Scientist: The target is CotJB from Thermoactinomycetaceae, and its sequence is: MNPNDYRLLGELQTVDFLLSELQFHLNSHPEDSRAQAQQEEVHQLRRNLKREYDKCIHLLHSAQEQLSMKIDPKDIL
The starting binder is an antibody Fv, heavy chain then light chain, each numbered straight along its own sequence: VH: EVQLVESGGGLVQPDGSLRLSCAVSGYIFSGYFRYNWIRQTPGKGLEWVASVDGGGSTSYNPSVKGRITISRDGSKNTFYLQMNSLRAEDTAVYYCAKSPLLRFFREYYVWGQGTLVTVSS VL: DIQLTQSPSSLSASVGDRVTITCRASKSISEGFTTYLNWYQQKPGRAPKLLIYAASNLQSGVPSRFSGSGSGTDFTLTISSLQPEDFATYYCQQTFSDPPTFGQGTKVEIK

Predicted structure:
């Protein structure tokens, strides 16, 4: 696993802490339009991060599957 | 809604000084974001100048070494670009821009409208 | 510093055309599965607007006719069917190493 993949996970966790802080504030101040707008901004940042993280994980799983492949069951004669 | 507003541009003489401001609107100004100054000229195009992150760590383009300082105020809702010993090549439109905390992407996903700095004799 | 070279410097195309812009980095800007290239659109008198991040990911709110591809040193921005509002200058940017740098731009003119 590349060190950048661990950093992406760490950044997702950091963004999740920020979202929790915003939601805690909004639970008590649901009318705070600045906090609402920033919550949506940070949600979009999280979606962008998650997309890149999932792409990296998918590519890693595909590479591991190709490396561990020995015999395709469908090739039995 | 406008998130970043630059101000402080104008006409200045060579070897003069100027301070640009970027007003940031948002509930949490905080260390979850990185703030950047980017300048644009017809000849050199877009050029990164300086950045400050939420921890107060700063970074600078070597091309502005020793002449330019980025800083934040105590409220952390405004950051500044102090420019000294100005030269003709510093003439540009200066933008402030916001990037996410992520060091790998650094995409500038919010920009101000820009402020013009003109250095002329 | 990593230099980014865009081509062409300018182009003229008709509404509905497929447009391809290239960006070449002076050294690889990919590490692991991540590529540190962003694309921006700038219309006259306005600030740049983010289109694509990490070479191929479409920014929220950007029309799906825009796409990006490439890895290593060679990258493309494609507009599948050019619209009148796509008249602009397009810039690539690397964030792999400091200083972050931009390409010289590609001006797209509508015939």
């Amino acid at each position: 696993m590349n060190p950048n993949d661990y950093r992406l996970l760490g950044e997702l966790q950091t963004v999740d802490f920020l979202l929790s802080e915003l939601q805690f504030h909004l639970n008590s101040h649901p009318e705070d339009s600045r906090a609402q707008a920033q919550q949506e901004e940070v949600h979009q940042l999280r979606r962008n991060l998650k997309r890149e993280y999932d792409k990296c994980i998918h590519l890693l799983h595909s590479a591991q599957e190709q490396l561990s492949m020995k015999i395709d069951p469908k090739d039995i004669l | 809604e406008v998130q970043l507003v630059e101000s402080g541009g104008g006409l200045v003489q060579p070897d003069g000084s100027l301070r640009l401001s970027c007003a940031v609107s948002g509930y949490i100004f905080s260390g979850y974001f990185r703030y950047n100054w980017i300048r644009q000229t017809p000849g050199k195009g877009l050029e990164w100048v300086a950045s400050v992150d939420g921890g107060g760590s700063t970074s600078y383009n070597p091309s502005v070494k020793g002449r330019i300082t980025i800083s934040r105020d105590g409220s952390k809702n405004t950051f500044y670009l102090q420019m000294n010993s100005l030269r003709a090549e510093d003439t540009a439109v200066y933008y402030c821009a916001k990037s996410p905390l992520l060091r790998f992407f650094r995409e500038y996903y919010v920009w101000g409208q820009g402020t013009l700095v003109t250095v002329s004799s | 510093d990593i230099q980014l070279t865009q081509s062409p410097s300018s182009l003229s195309a008709s509404v509905g055309d497929r447009v391809t812009i290239t960006c070449r980095a002076s050294k690889s800007i990919s590490e692991g599965f991540t590529t540190y290239l962003n694309w921006y659109q700038q219309k006259p008198g306005r600030a740049p607007k983010l289109l694509i991040y990490a070479a191929s990911n479409l920014q929220s709110g950007v029309p799906s006719r825009f796409s990006g591809s490439g890895s290593g040193t060679d990258f493309t921005l494609t507009i599948s069917s050019l619209q009148p509002e796509d008249f602009a200058t397009y810039y690539c940017q690397q964030t792999f190493s400091d200083p972050p740098t931009f390409g010289q731009g590609t001006k797209v003119e509508i015939k």
Every structure and every outcome we discuss is computed, and nothing here has been measured.

Scientist: In the first trial, would swapping the starting design for the variant with heavy-chain Y27W and K98R plus light-chain Q59H improve our hit against CotJB?

Colleague: No, a large predicted setback, so the starting design stays the current lead. There, heavy-chain Y27, in CDR-H1, lies against target L22, H25, R34 and A35 and hydrogen-bonds to H25. Heavy-chain K98, in CDR-H3, forms a salt bridge with target E41, and light-chain Q59, in CDR-L2, hydrogen-bonds to target N48. The model can't place the variant reliably, so its contacts can't be read. Tryptophan's extra bulk may be a problem at position 27, but three mutations came together and none can be blamed alone.

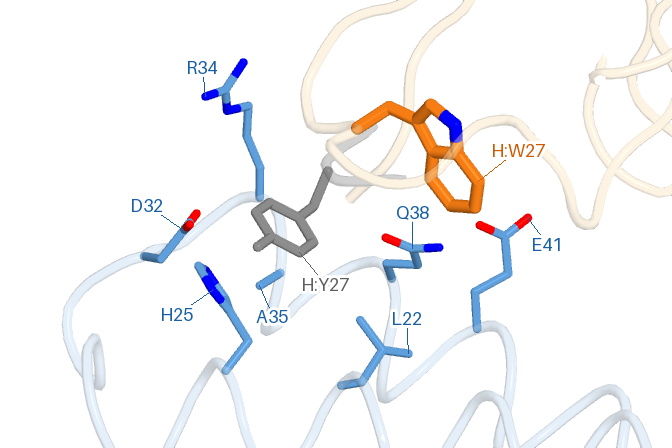
Heavy-chain Y27W, with the old side chain in gray, the new one in orange and target residues including L22, H25, R34 and Q38 in blue. The close-ups each come from a single predicted structure, whose polar contacts are dashed; the text goes by what most predictions agree on, which may be fewer bonds.

Scientist: Determine whether the heavy-chain L101E variant, in CDR-H3, retains, exceeds or falls short of the current lead's binding.

Colleague: It retains it, by prediction, and the lead is unchanged. Neither L101 nor E101 makes a steady contact with the target, which probably explains why even a new charge matters little. Some contacts shift elsewhere: heavy-chain F29 gains target L18 and E21, while heavy-chain Y27 loses its hydrogen bond to H25.

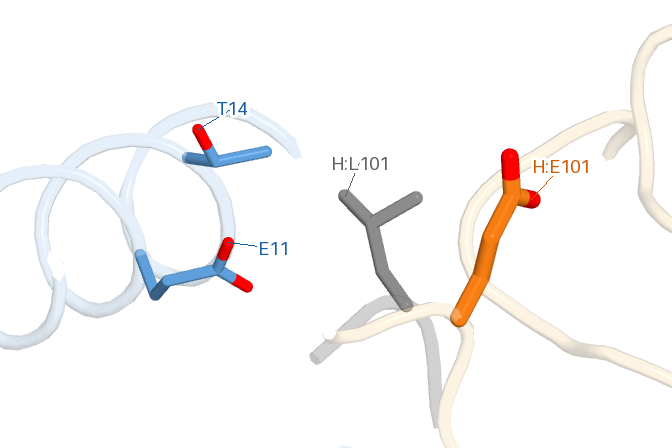
Heavy-chain L101E, drawn with target residues E11 and T14.

Scientist: Would heavy-chain R103D, also in CDR-H3, strengthen how the binder grips the target?

Colleague: No, it is predicted to weaken the grip, and the mutation is dropped. R103 only grazes target R7, while D103 grazes target E11. Putting a negative side chain near a negative glutamate is a likely cost. Heavy-chain Y27 also loses its contacts with H25 and its backbone hydrogen bond to Q38.

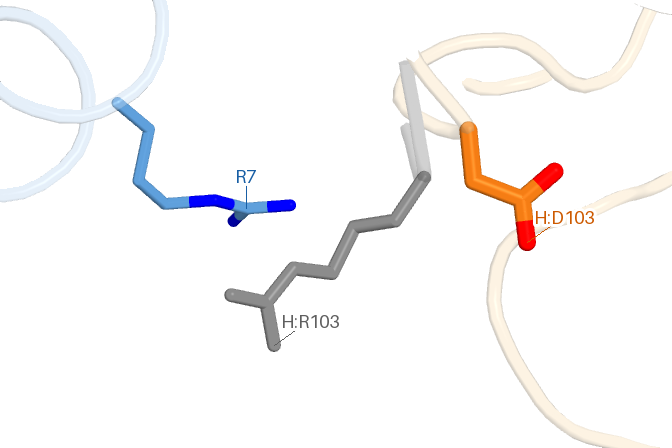
Heavy-chain R103D, drawn with target residue R7.

Scientist: What would you expect light-chain G32E, in CDR-L1, to do to the strength of binding, if anything?

Colleague: Probably weaken it, according to the model, so the lead stands. G32 has only a slight touch on target N2, and the replacement glutamate can't be placed with confidence. A large charged side chain may simply suit this spot less than glycine does, but the contacts don't show why.

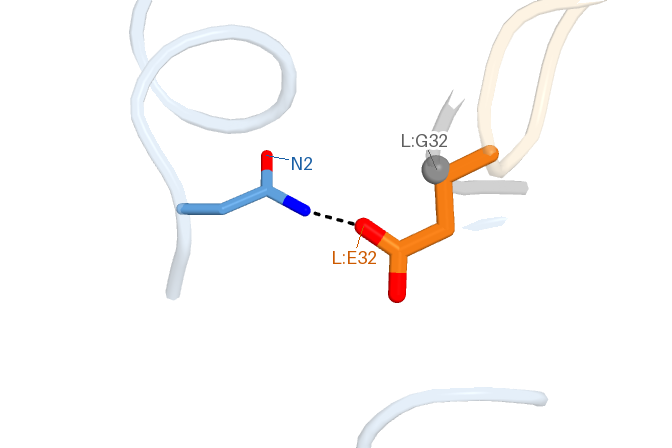
Light-chain G32E, drawn with target residue N2.

Scientist: Would swapping the current lead for the heavy-chain E107Y variant, in CDR-H3, improve our hit?

Colleague: Yes, a predicted improvement, and Y107 is carried forward. E107 hardly meets target N48. Y107 hydrogen-bonds to N48 and also rests against target L45. Tyrosine plausibly suits this patch because its ring can cover a leucine while its polar group serves an asparagine. The gain comes despite heavy-chain Y27 losing contacts with L22 and H25, and as the only mutation, E107Y earns the credit.

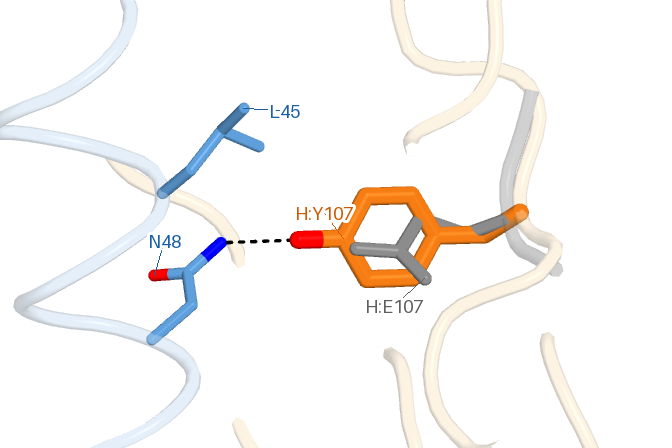
Heavy-chain E107Y, drawn with target residues L45 and N48.

Scientist: Determine whether heavy-chain G26E, in CDR-H1, together with light-chain N57S, in CDR-L2, retains, exceeds or falls short of the current lead's binding.

Colleague: It exceeds it, in the predictions, and both mutations join the lead. E26 has a backbone hydrogen bond to target R34, but its side chain sits near target E41, a like charge. S57 keeps N57's hydrogen bonds to target E52 and K55 while giving up its packing on R51 and K55. Neither change plainly explains the gain. Heavy-chain V2 does pick up target A37, Q38 and E41, and the credit stays shared.

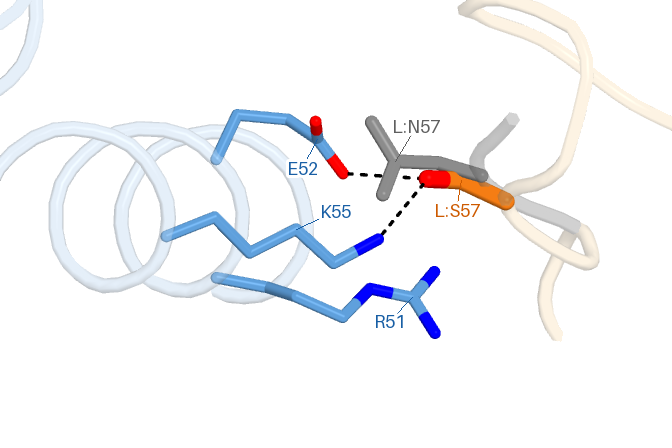
Light-chain N57S, drawn with target residues R51, E52 and K55.

Scientist: Would heavy-chain F33W, in CDR-H1, with light-chain Y53P, a framework position, strengthen how the binder grips the target?

Colleague: No, the modelled grip weakens greatly, and neither mutation is kept. W33 touches more than F33 did, adding target Q38 and V42 to L18. On the light chain, Y53 hydrogen-bonds to target N48 and R51 and packs on N48 and E52, whereas P53 only brushes N48. Proline's side chain has no polar group to replace those hydrogen bonds, a likely part of the loss, though the pair can't be separated.

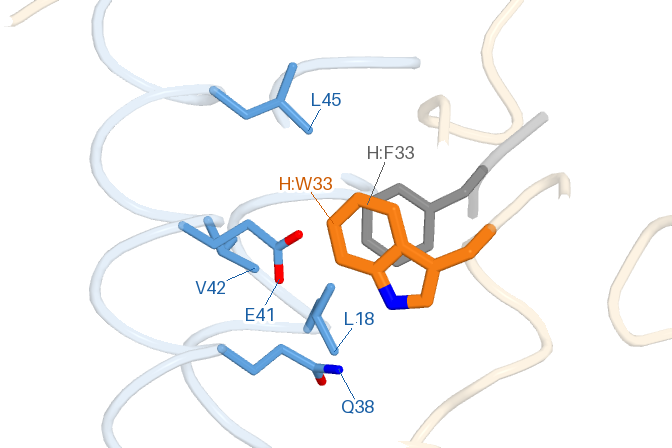
Heavy-chain F33W, drawn with target residues L18, Q38, E41, V42 and L45.

Scientist: What would you expect heavy-chain Y32L, in CDR-H1, and P100A, in CDR-H3, to do to the strength of binding?

Colleague: Probably nothing, on the computed ranking, so the lead keeps Y32 and P100. Y32 packs on target T14 and L18, and L32 holds on to L18 alone. P100's faint touch on target L45 disappears with alanine. Leucine is still nonpolar, which may be enough beside L18. Heavy-chain V2 loses its three target contacts, while E26 gains a hydrogen bond to Q38.

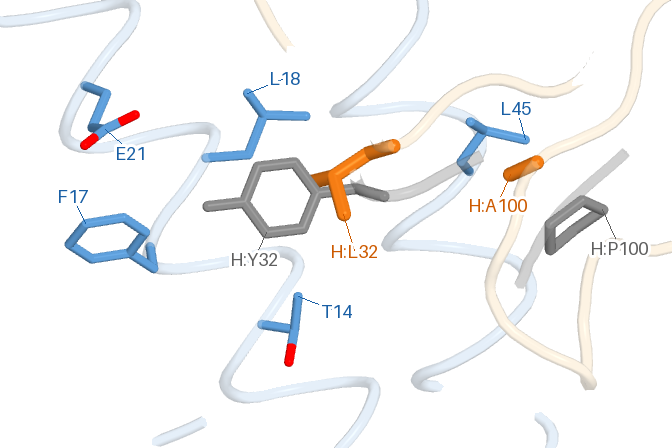
Heavy-chain Y32L and P100A, drawn with target residues including T14, L18 and L45.

Scientist: Would swapping the current lead for a variant with heavy-chain Y27S and light-chain S57A and L58F improve our hit?

Colleague: No, a severe setback is predicted, and all three are dropped. In the lead, Y27 reaches target L22, H25 and A35, S57 hydrogen-bonds to target E52 and K55, and L58, in CDR-L2, makes a backbone hydrogen bond to target R51. The variant has no dependable pose to compare. Serine lacks the aromatic ring that Y27 lays on the target, a probable loss, but the trial doesn't isolate it.

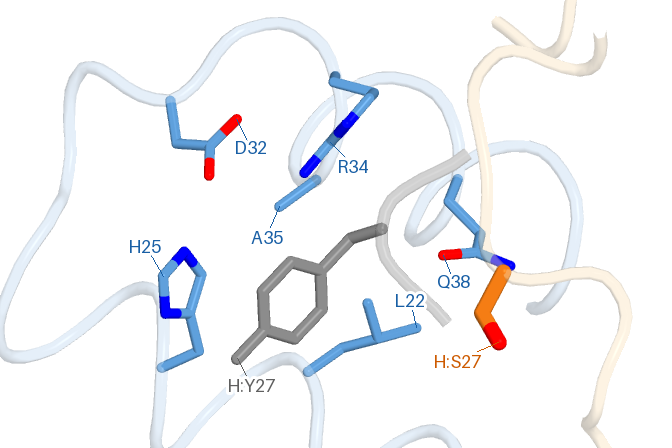
Heavy-chain Y27S, laid onto the earlier design's pose, with target residues including L22, H25, R34 and Q38.

Scientist: Determine whether the variant with heavy-chain I28S, in CDR-H1, heavy-chain F105L, in CDR-H3, and light-chain Y36F, in CDR-L1, retains, exceeds or falls short of the current lead's binding.

Colleague: It exceeds it, by prediction, and all three are carried forward. S28 keeps the backbone hydrogen bond to target Q38 but gives up I28's packing on L18 and L22. F105 packs on target L8 and E52, while L105 moves to L45, N48 and L49. F36 loses Y36's hydrogen bond to target N4. Leucine against two leucines is a sensible nonpolar match and may help, but the three mutations share the credit.

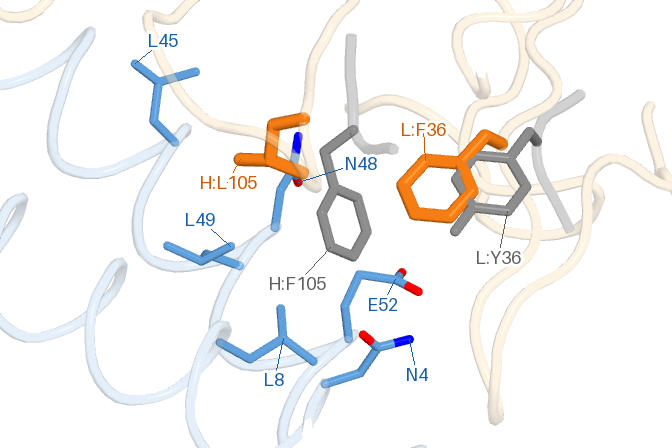
Heavy-chain F105L and light-chain Y36F, drawn with target residues including N4, L45, N48 and L49.

Scientist: Would heavy-chain R103S strengthen how the binder grips the target?

Colleague: No, it is predicted to weaken the grip, so R103 stays. In this lead, R103 makes a backbone hydrogen bond to target E11, and S103 has no steady contact. Serine also removes a positive charge near that glutamate. Since aspartate lost out here too, the missing positive charge may matter at this position.

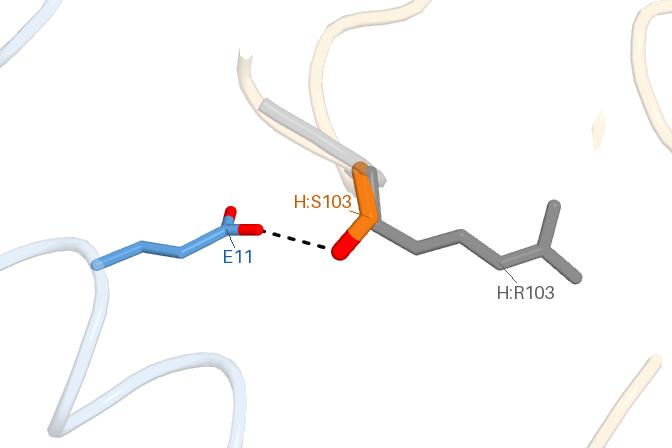
Heavy-chain R103S, drawn with target residue E11.

Scientist: What would you expect three heavy-chain mutations, F33H, L105R and Y109V, to do to the strength of binding?

Colleague: Probably weaken it, and by a wide margin in the model; the lead is unchanged. F33 lightly touches several target residues around L18 and V42. L105 packs on target L45, N48 and L49, and Y109, in CDR-H3, hydrogen-bonds to target E41 and packs on E41 and L45. No trustworthy pose emerges for the variant. A charged arginine facing leucines is one likely problem, but the three can't be told apart.

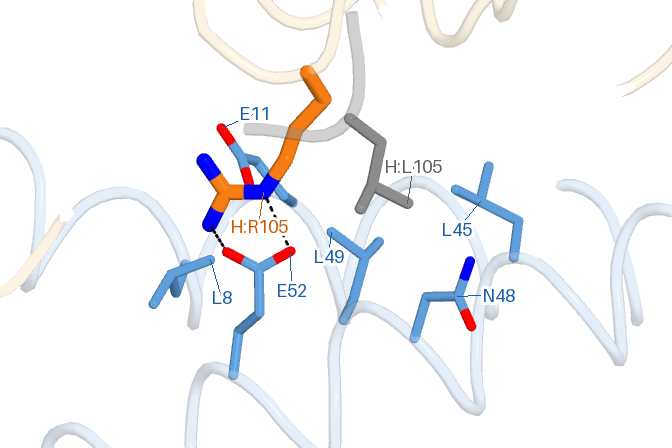
Heavy-chain L105R, drawn with target residues including E11, L45, N48 and L49.

Scientist: Would swapping the current lead for the light-chain S57N variant improve our hit?

Colleague: No, it's a lateral change in the predictions, and S57 stays. N57 keeps the hydrogen bond to target E52, loses the one to K55 and packs on R51. Both side chains are small and polar, which probably makes them near equivalents. Nearby, light-chain Y53 trades its hydrogen bond to R51 for one to the backbone of N48.

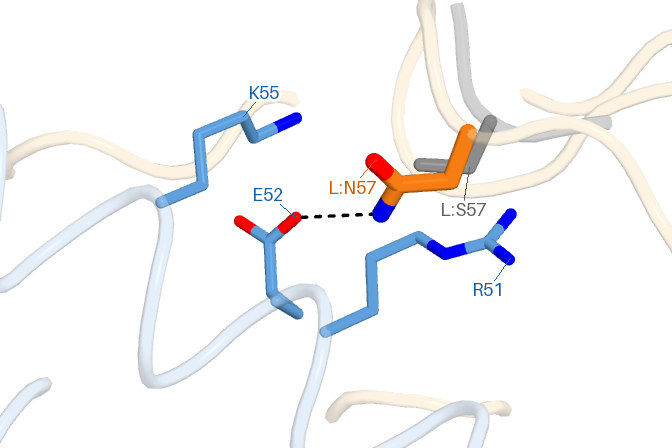
Light-chain S57N, drawn with target residues R51, E52 and K55.

Scientist: Determine whether heavy-chain Y32I and Y35I, both in CDR-H1, with light-chain F96Y, in CDR-L3, retain, exceed or fall short of the current lead's binding.

Colleague: They retain it, as far as the model can tell, and the lead stays as it was. I32 keeps target L18 but drops T14. Positions 35 and 96 have no steady target contact before or after. As with leucine earlier, a nonpolar side chain beside L18 seems to be enough.

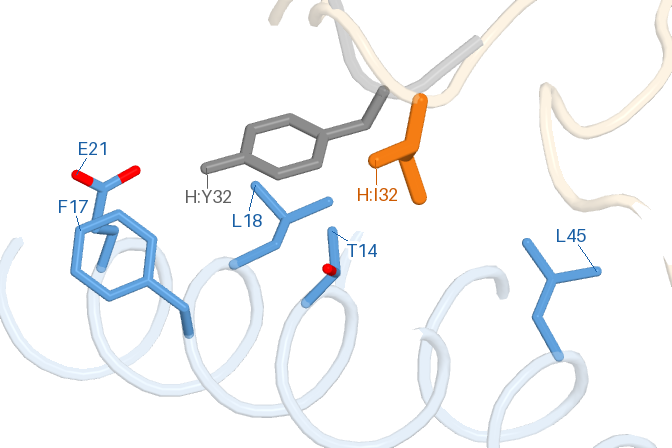
Heavy-chain Y32I, drawn with target residues including T14, F17, L18 and E21.

Scientist: Would heavy-chain F104D, in CDR-H3, strengthen how the binder grips the target?

Colleague: No, predicted binding stays roughly where it was, and F104 remains. F104 packs on target N4, R7, L8 and E11. D104 keeps L8 and E11 and forms a salt bridge with R7, though it also sits near E11's like charge. The new salt bridge may offset the lost aromatic packing.

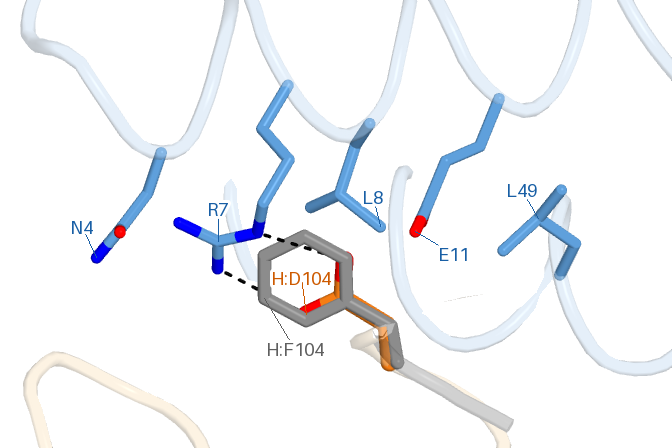
Heavy-chain F104D, drawn with target residues N4, R7, L8, E11 and L49.

Scientist: What would you expect heavy-chain E26Q with light-chain Y53T to do to the strength of binding?

Colleague: Probably weaken it, by the computed ranking, so E26 and Y53 stay. Q26 removes the like charge near target E41 and lightly touches R34 and Q38. T53 just grazes target N48, losing Y53's hydrogen bonds to N48 and R51 and its packing on E52. Threonine's smaller side chain, without a ring, is a plausible cause, but the two mutations remain entangled.

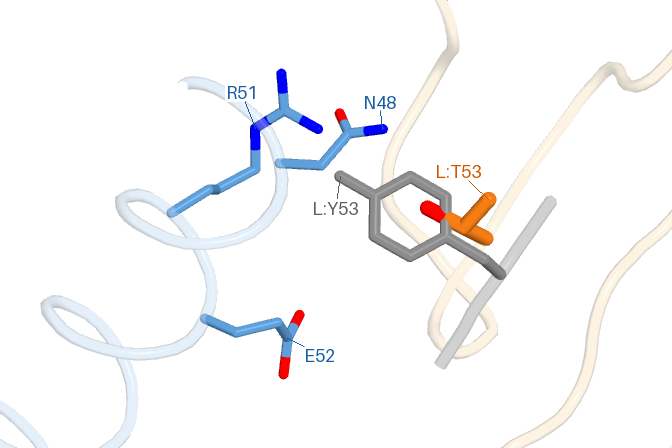
Light-chain Y53T, drawn with target residues N48, R51 and E52.

Scientist: Would swapping the current lead for the heavy-chain Y32W variant improve our hit?

Colleague: No, it's another lateral change by prediction, and Y32 stays. W32 keeps target T14 and L18 and adds F17. The larger ring makes more nonpolar contact, yet that brings no predicted gain.

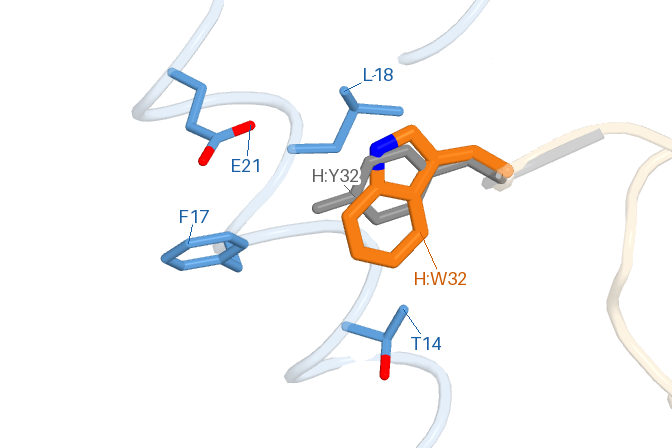
Heavy-chain Y32W, drawn with target residues T14, F17, L18 and E21.

Scientist: Determine whether heavy-chain F33R with F104Y retains, exceeds or falls short of the current lead's binding.

Colleague: It falls far short, in the predictions, and neither mutation is adopted. F33 lightly touches target L18, Q38, E41, V42 and L45, and F104 packs on N4, R7, L8 and E11. The variant's pose is too uncertain to read. Arginine brings charge to a partly nonpolar patch, a possible reason, though F104Y came with it.

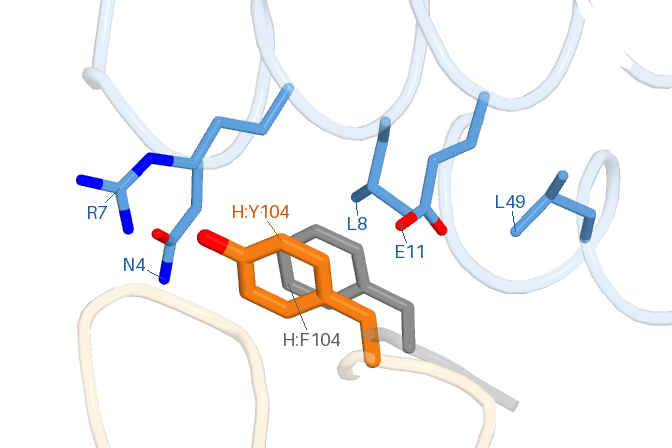
Heavy-chain F104Y, laid onto the earlier design's pose, with target residues N4, R7, L8, E11 and L49.

Scientist: Which design is best overall, then?

Colleague: The one that took the lead with I28S, F105L and Y36F. It differs from the start by heavy-chain G26E, I28S, F105L and E107Y and light-chain Y36F and N57S, and is predicted to be far better than the start. Its sequence is: VH: EVQLVESGGGLVQPDGSLRLSCAVSEYSFSGYFRYNWIRQTPGKGLEWVASVDGGGSTSYNPSVKGRITISRDGSKNTFYLQMNSLRAEDTAVYYCAKSPLLRFLRYYYVWGQGTLVTVSS VL: DIQLTQSPSSLSASVGDRVTITCRASKSISEGFTTFLNWYQQKPGRAPKLLIYAASSLQSGVPSRFSGSGSGTDFTLTISSLQPEDFATYYCQQTFSDPPTFGQGTKVEIK

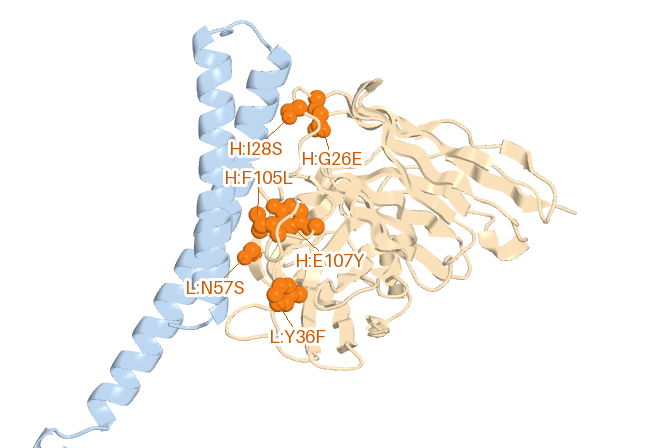
The whole final complex, with the target in pale blue, the binder in pale orange and the side chains that differ from the start as orange spheres.

Scientist: What does this target want from a binder?

Colleague: The predictions favor nonpolar and aromatic side chains over the target's helices, with polar groups placed to meet its charged and amide residues. In heavy-chain CDR-H3, Y107 is the clearest lesson: it covers L45, hydrogen-bonds to N48 and improved the design alone. Next to it, leucine at 105 suits L45 and L49. Y109 and K98 both engage E41, and every variant that changed either one fared far worse, always alongside other mutations.

In CDR-H1, keep Y27 and F33. Each replacement tried there came with a large predicted loss, though never in isolation. On the light chain, Y53 deserves the same caution, while position 57 accepts serine or asparagine, both small and polar.

Scientist: And what should we avoid?

Colleague: Avoid replacing heavy-chain R103 with aspartate or serine, and avoid glutamate at light-chain G32; each of those was predicted to be worse by itself. Be wary of arginine at heavy-chain 33 or 105, where the evidence is bundled. Don't expect much from heavy-chain 32, where leucine, isoleucine and tryptophan all leave the ranking about level, or from L101E. And don't just count contacts: I28S and Y36F both gave some up within a trial that improved the prediction.